User: The target is the flagellar protein FlgN from Oscillospiraceae.

Target sequence: MDIRILEELLLKERLLYVKLSEFEDLTRQLGEALDRRDEISVQMLLNMRGEPANQLQEADGQLRRRLLELPEEDAIRARELLEGGEQQGPEEAALCAQVKQNQRLLRRCREMDKHISVRMGGNKSFYKKYR

Starting nanobody, numbered sequentially: QVQLVESGGGVVQPGRSLRLSCAASGFIFLLYAMGWYRQAPGKQRELVARISGAGAITNYADSVKGRFTISRDNSKNTMYLQMNSLKPEDTAVYYCAAGGPFLYGKYYRHWGQGTQVTVSS

In silico complex, binder last:
């Protein structure tokens, strides 16, 4: 695979990291606002999570479309790497590390969001009011 | 483990309405684009409607535009399909689908088990 393709994928994965970090920070703040029963902040933070979530979905869609432009062999390898596959040479190391970092961050976000969803489900009247 | 559970299917007369629900768990619902697909006997599964994670962007198959409305409630981890003016041609098993980022790895799309909608004339 051309090293320039690997660098392009790396830059896109670094953008995903930035947006995941923004989402994680908002999710953490949402959990804290729920803990202190700050209804105004809960409403604000729920709304603010929408933008980084949309940006993550758009960036992922751009990656998928980019893979369609690649030769079949390169698209298969790129998909393997983006899904968390192991490197097969030193030129893939930075991309593999970034993908794994993003997967760890996403797992943290998922666990926080799960706990938030349970708390908001138990306070359906409160959350329904602020949708 | 991702779970998608459809409900709300049934047998109805032409011109009537149904509302399908898809309850989701095991992933960050807000980050997933969601969709409804349907499969009639002897036919390939086809896209009916798709909705972005925050719900701002929707797409519909031409055959259902103006009759069906996709929506989601991210506070309940649930997606909906409001189906109005149902026709016999809408008879199919309806499937909930979730499409996540590459970060969820080997399975780009997750499927529910389906709910039957029958429009009898």

All structures and binding outcomes here are predictions, not measurements.

What does Tyr108→Pro in the binder's CDR3 do?

Model: It ranks far worse than the start, which remains the reference. Tyr108 rests against target Arg64, whereas the mutant has no reliable predicted placement. Proline restricts the backbone and may distort the loop.

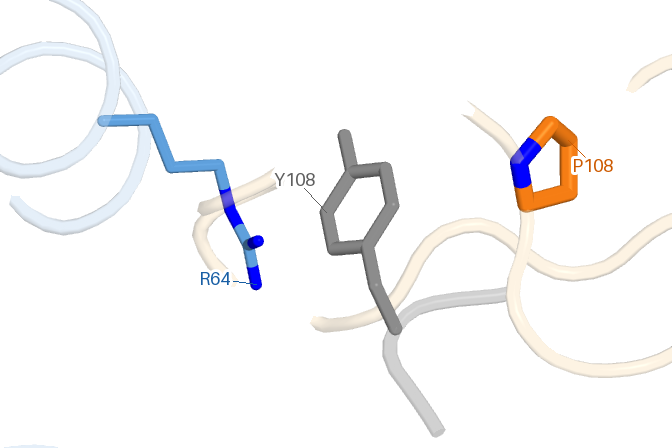
Tyr108→Pro overlaid on the reference pose near target Arg64, with the old side chain gray, the new orange and the target blue. In every panel, a dashed line is a polar contact in that particular model; a bond that most other predictions lack is treated as absent in the text.

User: What about Leu31→Phe in CDR1?

Model: The ranking is about level, so the reference stands. Leucine touches target Phe23 and Ala53. The larger ring also reaches Leu20, Leu56 and Leu106, and its backbone hydrogen-bonds to Gln57, without evident benefit.

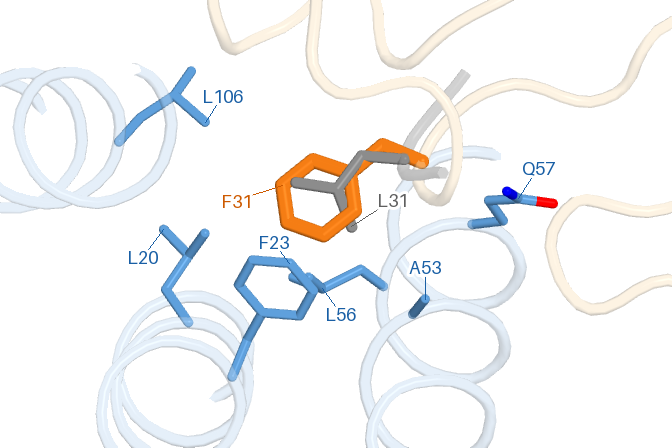
Leu31→Phe among target Leu20, Phe23, Ala53, Leu56, Gln57 and Leu106.

User: And Gly53→Ala in CDR2?

Model: This mutant underperforms in silico and is dropped. Glycine's backbone hydrogen-bonds to target Gln57. With alanine the binder's position is uncertain, so contacts cannot explain the decline.

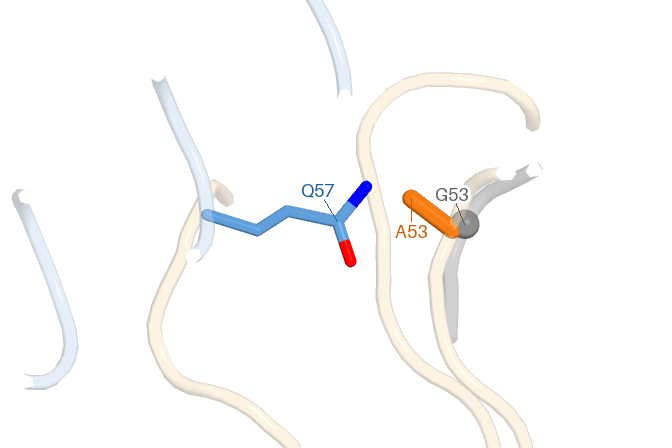
Gly53→Ala overlaid on the reference pose beside target Gln57.

User: What if Leu31→Phe comes with Tyr108→Arg?

Model: The pair ranks better and becomes the reference. Phe31 again covers the wider hydrophobic patch. Arg108 gives up tyrosine's contact with target Arg64 and finds no steady partner, while binder Phe102 gains target Arg79. Since Phe31 alone is neutral, the gain probably comes from Arg108 or the combination.

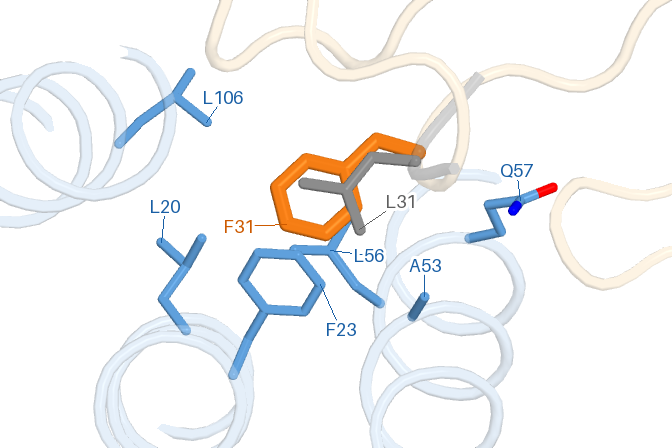
Leu31→Phe with target Leu20, Phe23, Ala53, Leu56, Gln57 and Leu106.

User: How do Leu103→Asn and Gly105→Leu in CDR3 fare?

Model: They rank worse and are not kept. Leu103 meets target Leu16 in the reference, but asparagine holds no lasting contact. Position 105 only grazes the target either way, and binder Phe102 loses target Arg64 and Arg79. Removing a hydrophobic side chain may be the cost, though neither mutation is isolated.

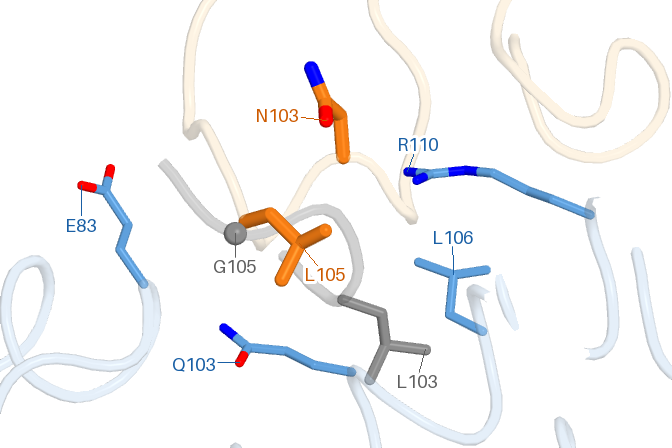
Leu103→Asn and Gly105→Leu near target Glu83, Gln103, Leu106 and Arg110, with the old binder overlaid on the new pose.

User: And Ile28→Asp with Phe31→Leu, both in CDR1?

Model: By the model, this mutant is far less likely to bind, so the reference holds. Ile28 lies against target Phe23, Cys109, Arg110 and Asp113, while the mutant cannot be placed with confidence. Leucine is tolerated at 31 in the start, so suspicion falls on putting a negative charge beside target Phe23 and Asp113.

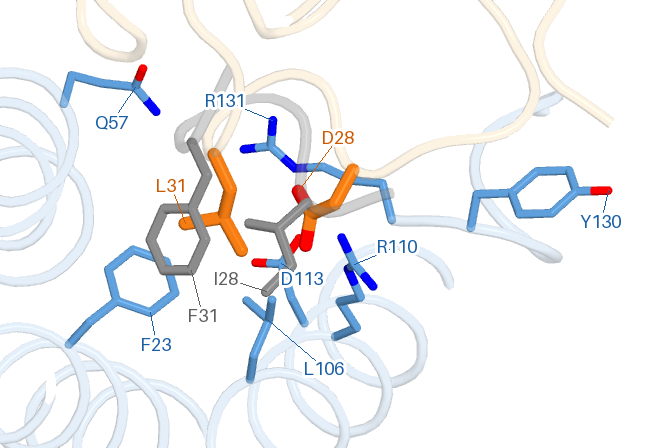
Ile28→Asp and Phe31→Leu with target residues including Phe23, Leu106, Arg110 and Asp113.

User: What about Phe31→Ile with Pro101→Val in CDR3?

Model: They make little difference and are left behind. Ile31 retains only target Phe23 and Ala53, and Val101 skims Asp60, where proline sits snugly. Binder Phe102 loses target Arg79, but a new hydrogen bond from binder Tyr107 to target Arg64 may compensate.

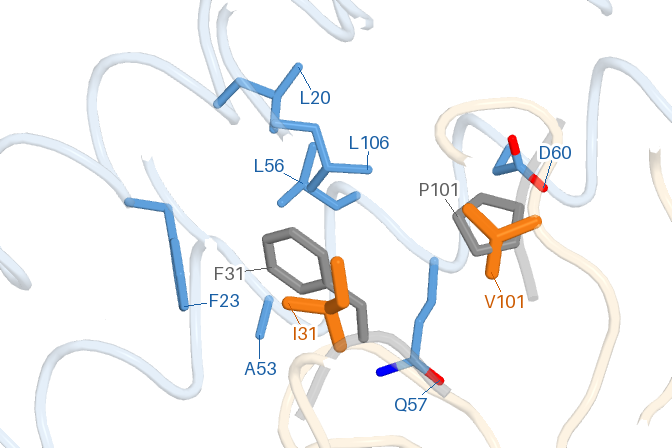
Phe31→Ile and Pro101→Val with target residues including Phe23, Ala53 and Asp60.

User: What does Gly100→Glu in CDR3 do?

Model: It roughly ties with the reference, which stays. Glycine's backbone hydrogen-bonds to target Arg64, whereas glutamate merely brushes that residue despite its opposite charge. Binder Pro101 loses target Asp60, and binder Phe102 trades target Arg64 and Arg79 for Leu56.

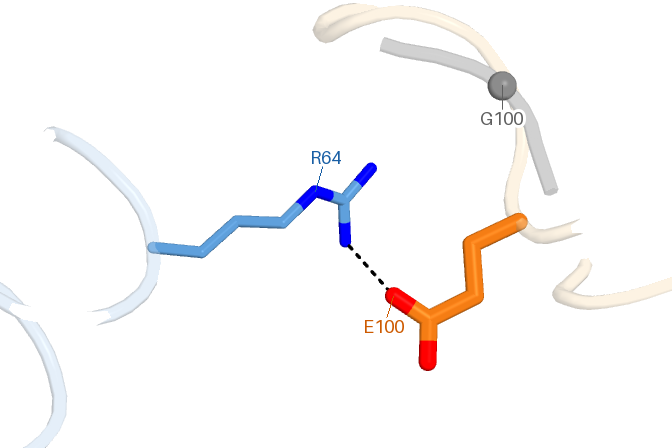
Gly100→Glu beside target Arg64.

User: And Ala54→Asn in CDR2?

Model: This mutant outperforms the reference in silico and replaces it. Alanine sits against target Gly50, while asparagine lightly touches the target's own Asn54. An amide may suit that polar neighbor, but so faint a contact hardly explains the gain.

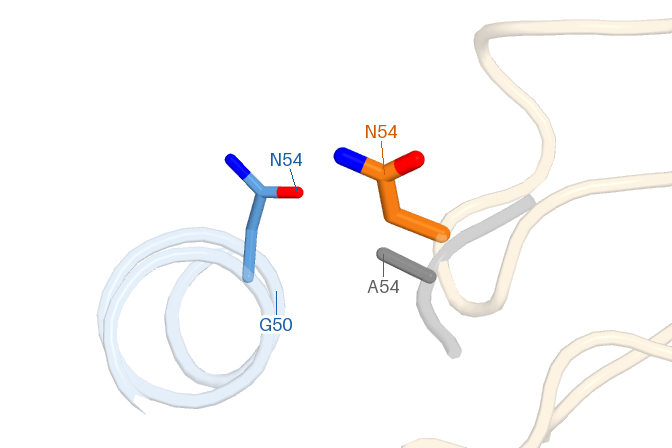
Ala54→Asn near target Gly50 and Asn54.

User: How about Leu30→Tyr in CDR1 with Asn54→Gln?

Model: The pair ranks far worse and is discarded. Leu30 nestles against target Arg49 and Ala53, with a backbone hydrogen bond to Gln57, but the mutant has no dependable pose. Tyrosine may be too bulky there, although this pair cannot separate its effect from glutamine's.

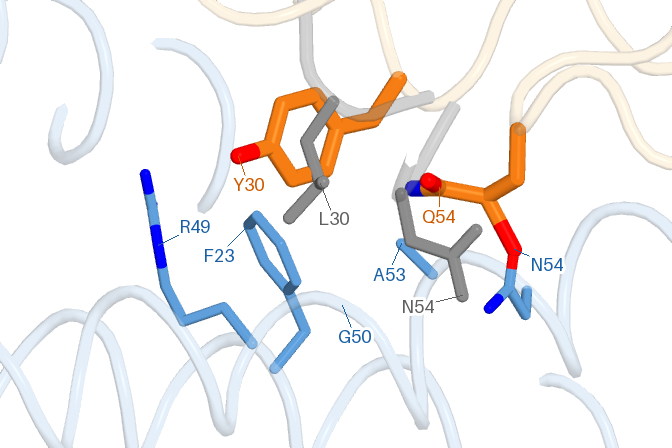
Leu30→Tyr and Asn54→Gln with target Phe23, Arg49, Gly50, Ala53 and Asn54.

User: What happens with Phe31→Val and, in CDR3, Phe102→Tyr?

Model: Predicted binding becomes much less likely, and neither is kept. Val31 holds only target Phe23, losing Ala53, Leu56, Leu106 and the bond to Gln57. Tyr102 touches target Asp60 but lacks phenylalanine's backbone hydrogen bond to it and its contact with Arg64. Either set of losses could be responsible.

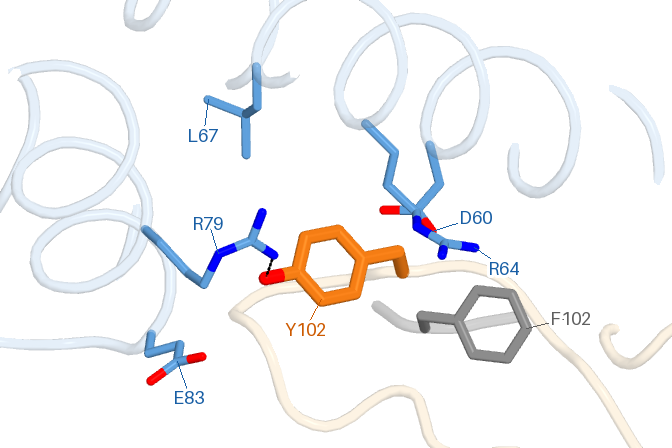
Phe102→Tyr among target Asp60, Arg64, Leu67, Arg79 and Glu83.

User: And Ile28→Val with Lys106→Arg in CDR3?

Model: They underperform in silico, leaving the reference unchanged. The shorter valine keeps target Phe23, Arg110 and Asp113 but misses Cys109. Arg106 loses lysine's glancing contact with target Glu83. Looser packing at 28 is a plausible but unisolated cause.

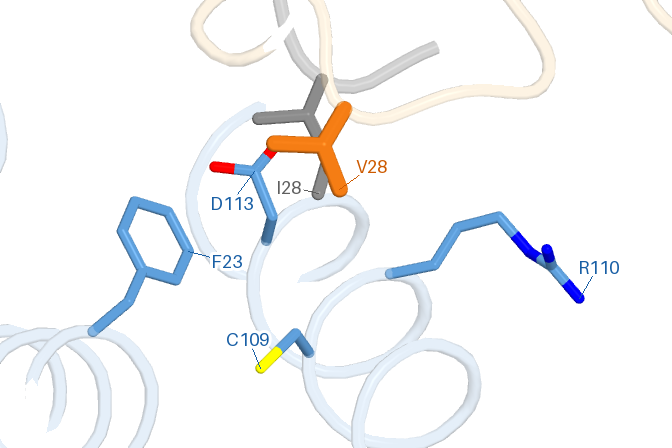
Ile28→Val beside target Phe23, Cys109, Arg110 and Asp113.

User: What does Asn54→Gln do alone?

Model: It ranks about the same, so asparagine stays. The longer glutamine settles against target Gly50 and Asn54, while binder Leu30 gains target Phe23 and loses its bond to Gln57. This tolerance points to Tyr30 as the main problem in the earlier pair.

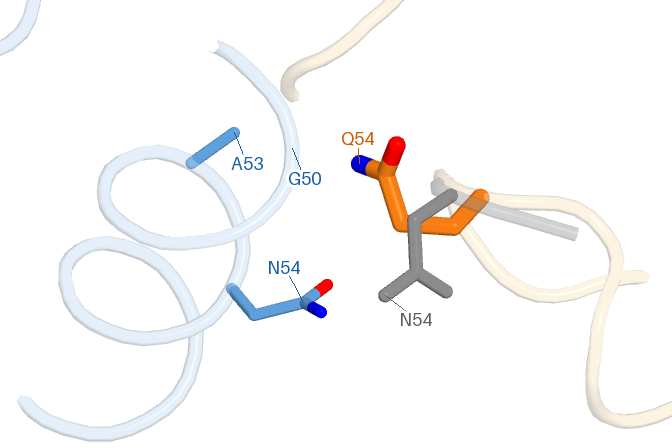
Asn54→Gln near target Gly50, Ala53 and Asn54.

User: And Phe31→Tyr?

Model: It ranks far worse, so phenylalanine remains. That ring contacts target Phe23, Ala53, Leu56 and Leu106, whereas the mutant yields no trustworthy arrangement. The added hydroxyl probably fits poorly in this hydrophobic patch, where it would shed water with few hydrogen-bond partners available.

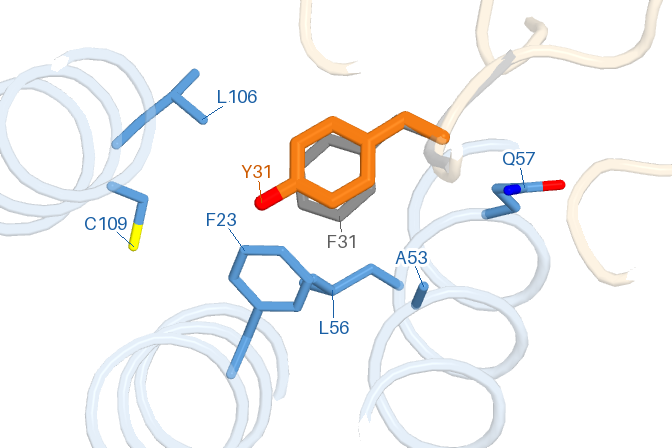
Phe31→Tyr overlaid on the reference pose, with target residues including Phe23, Ala53, Leu56 and Leu106.

User: What about Leu30→Gly with Phe31→Leu?

Model: The model finds this mutant less likely to bind, and it is set aside. Gly30 loses target Arg49 and only grazes Ala53 and Gln57. Leu31 keeps target Phe23, Ala53 and Gln57 but loses Leu56 and Leu106. Given the earlier tie at 31, removing the side chain at 30 seems the likelier cause.

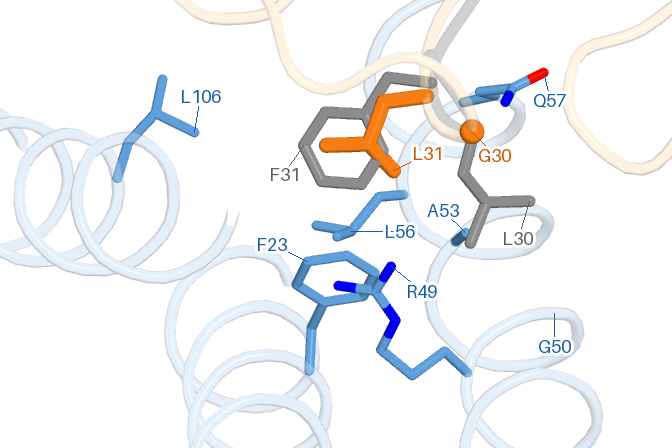
Leu30→Gly and Phe31→Leu with target residues including Phe23, Arg49, Ala53 and Gln57.

User: And Gly53→His with Gly99→Glu in CDR3?

Model: This mutant ranks far better and becomes the reference. Where Gly53 just brushes target Gln57, histidine lies against Ala53, Asn54 and Gln57 and hydrogen-bonds to Asn54. Gly99 has no steady partner, but glutamate forms a salt bridge with target Arg64. Binder Leu103 also gains target Asn102 and Gln103, while binder Leu30 loses its bond to Gln57. Both mutations plausibly help, but their shares are unknown.

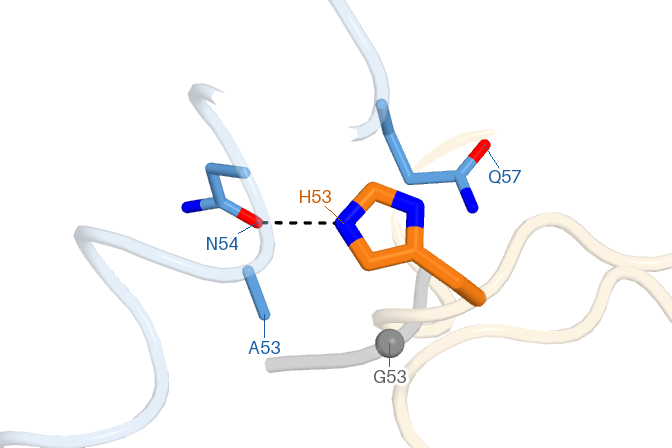
Gly53→His beside target Ala53, Asn54 and Gln57.

User: Which design is best overall?

Model: That mutant is, carrying Leu31→Phe, Gly53→His, Ala54→Asn, Gly99→Glu and Tyr108→Arg. It ranks far better than the start, with a confidently predicted interface.

Final sequence: QVQLVESGGGVVQPGRSLRLSCAASGFIFLFYAMGWYRQAPGKQRELVARISHNGAITNYADSVKGRFTISRDNSKNTMYLQMNSLKPEDTAVYYCAAEGPFLYGKYRRHWGQGTQVTVSS

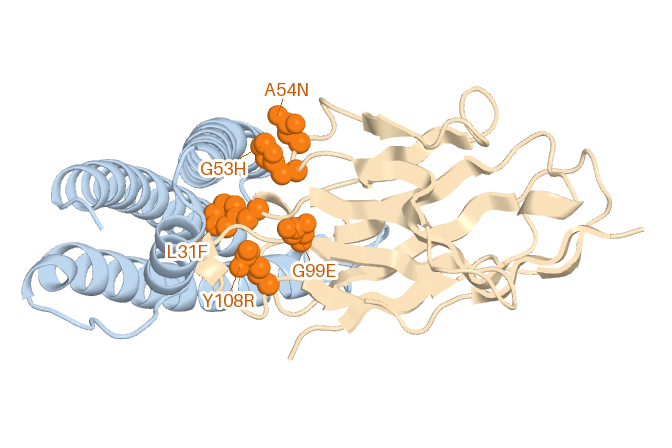
The final complex, with the target pale blue, the binder pale orange and side chains differing from the start as orange spheres.

User: What does this target want from a binder?

Model: The predictions favor hydrophobic side chains against its helices, supported by polar contacts. In CDR1, that means Ile28 and Phe31 around target Phe23, and Leu30 by target Arg49 and Ala53. Leucine or isoleucine can also serve at 31. In CDR3, Phe102 lies among target Leu63, Leu67 and Leu82, while binder Leu103 and Tyr104 cover target Leu106.

The favored polar residues are an amide at 54 and the pairing of His53, facing target Asn54, with Glu99, facing target Arg64. Binder Arg108 forms a salt bridge with target Glu83 in the final model, though it sits near the like-charged Arg64.

The predictions disfavor Pro108, Tyr31 and Ala53 in the binder. Paired mutations also caution, less directly, against charging or shortening 28, tyrosine or glycine at 30, and added polarity at 102 or 103.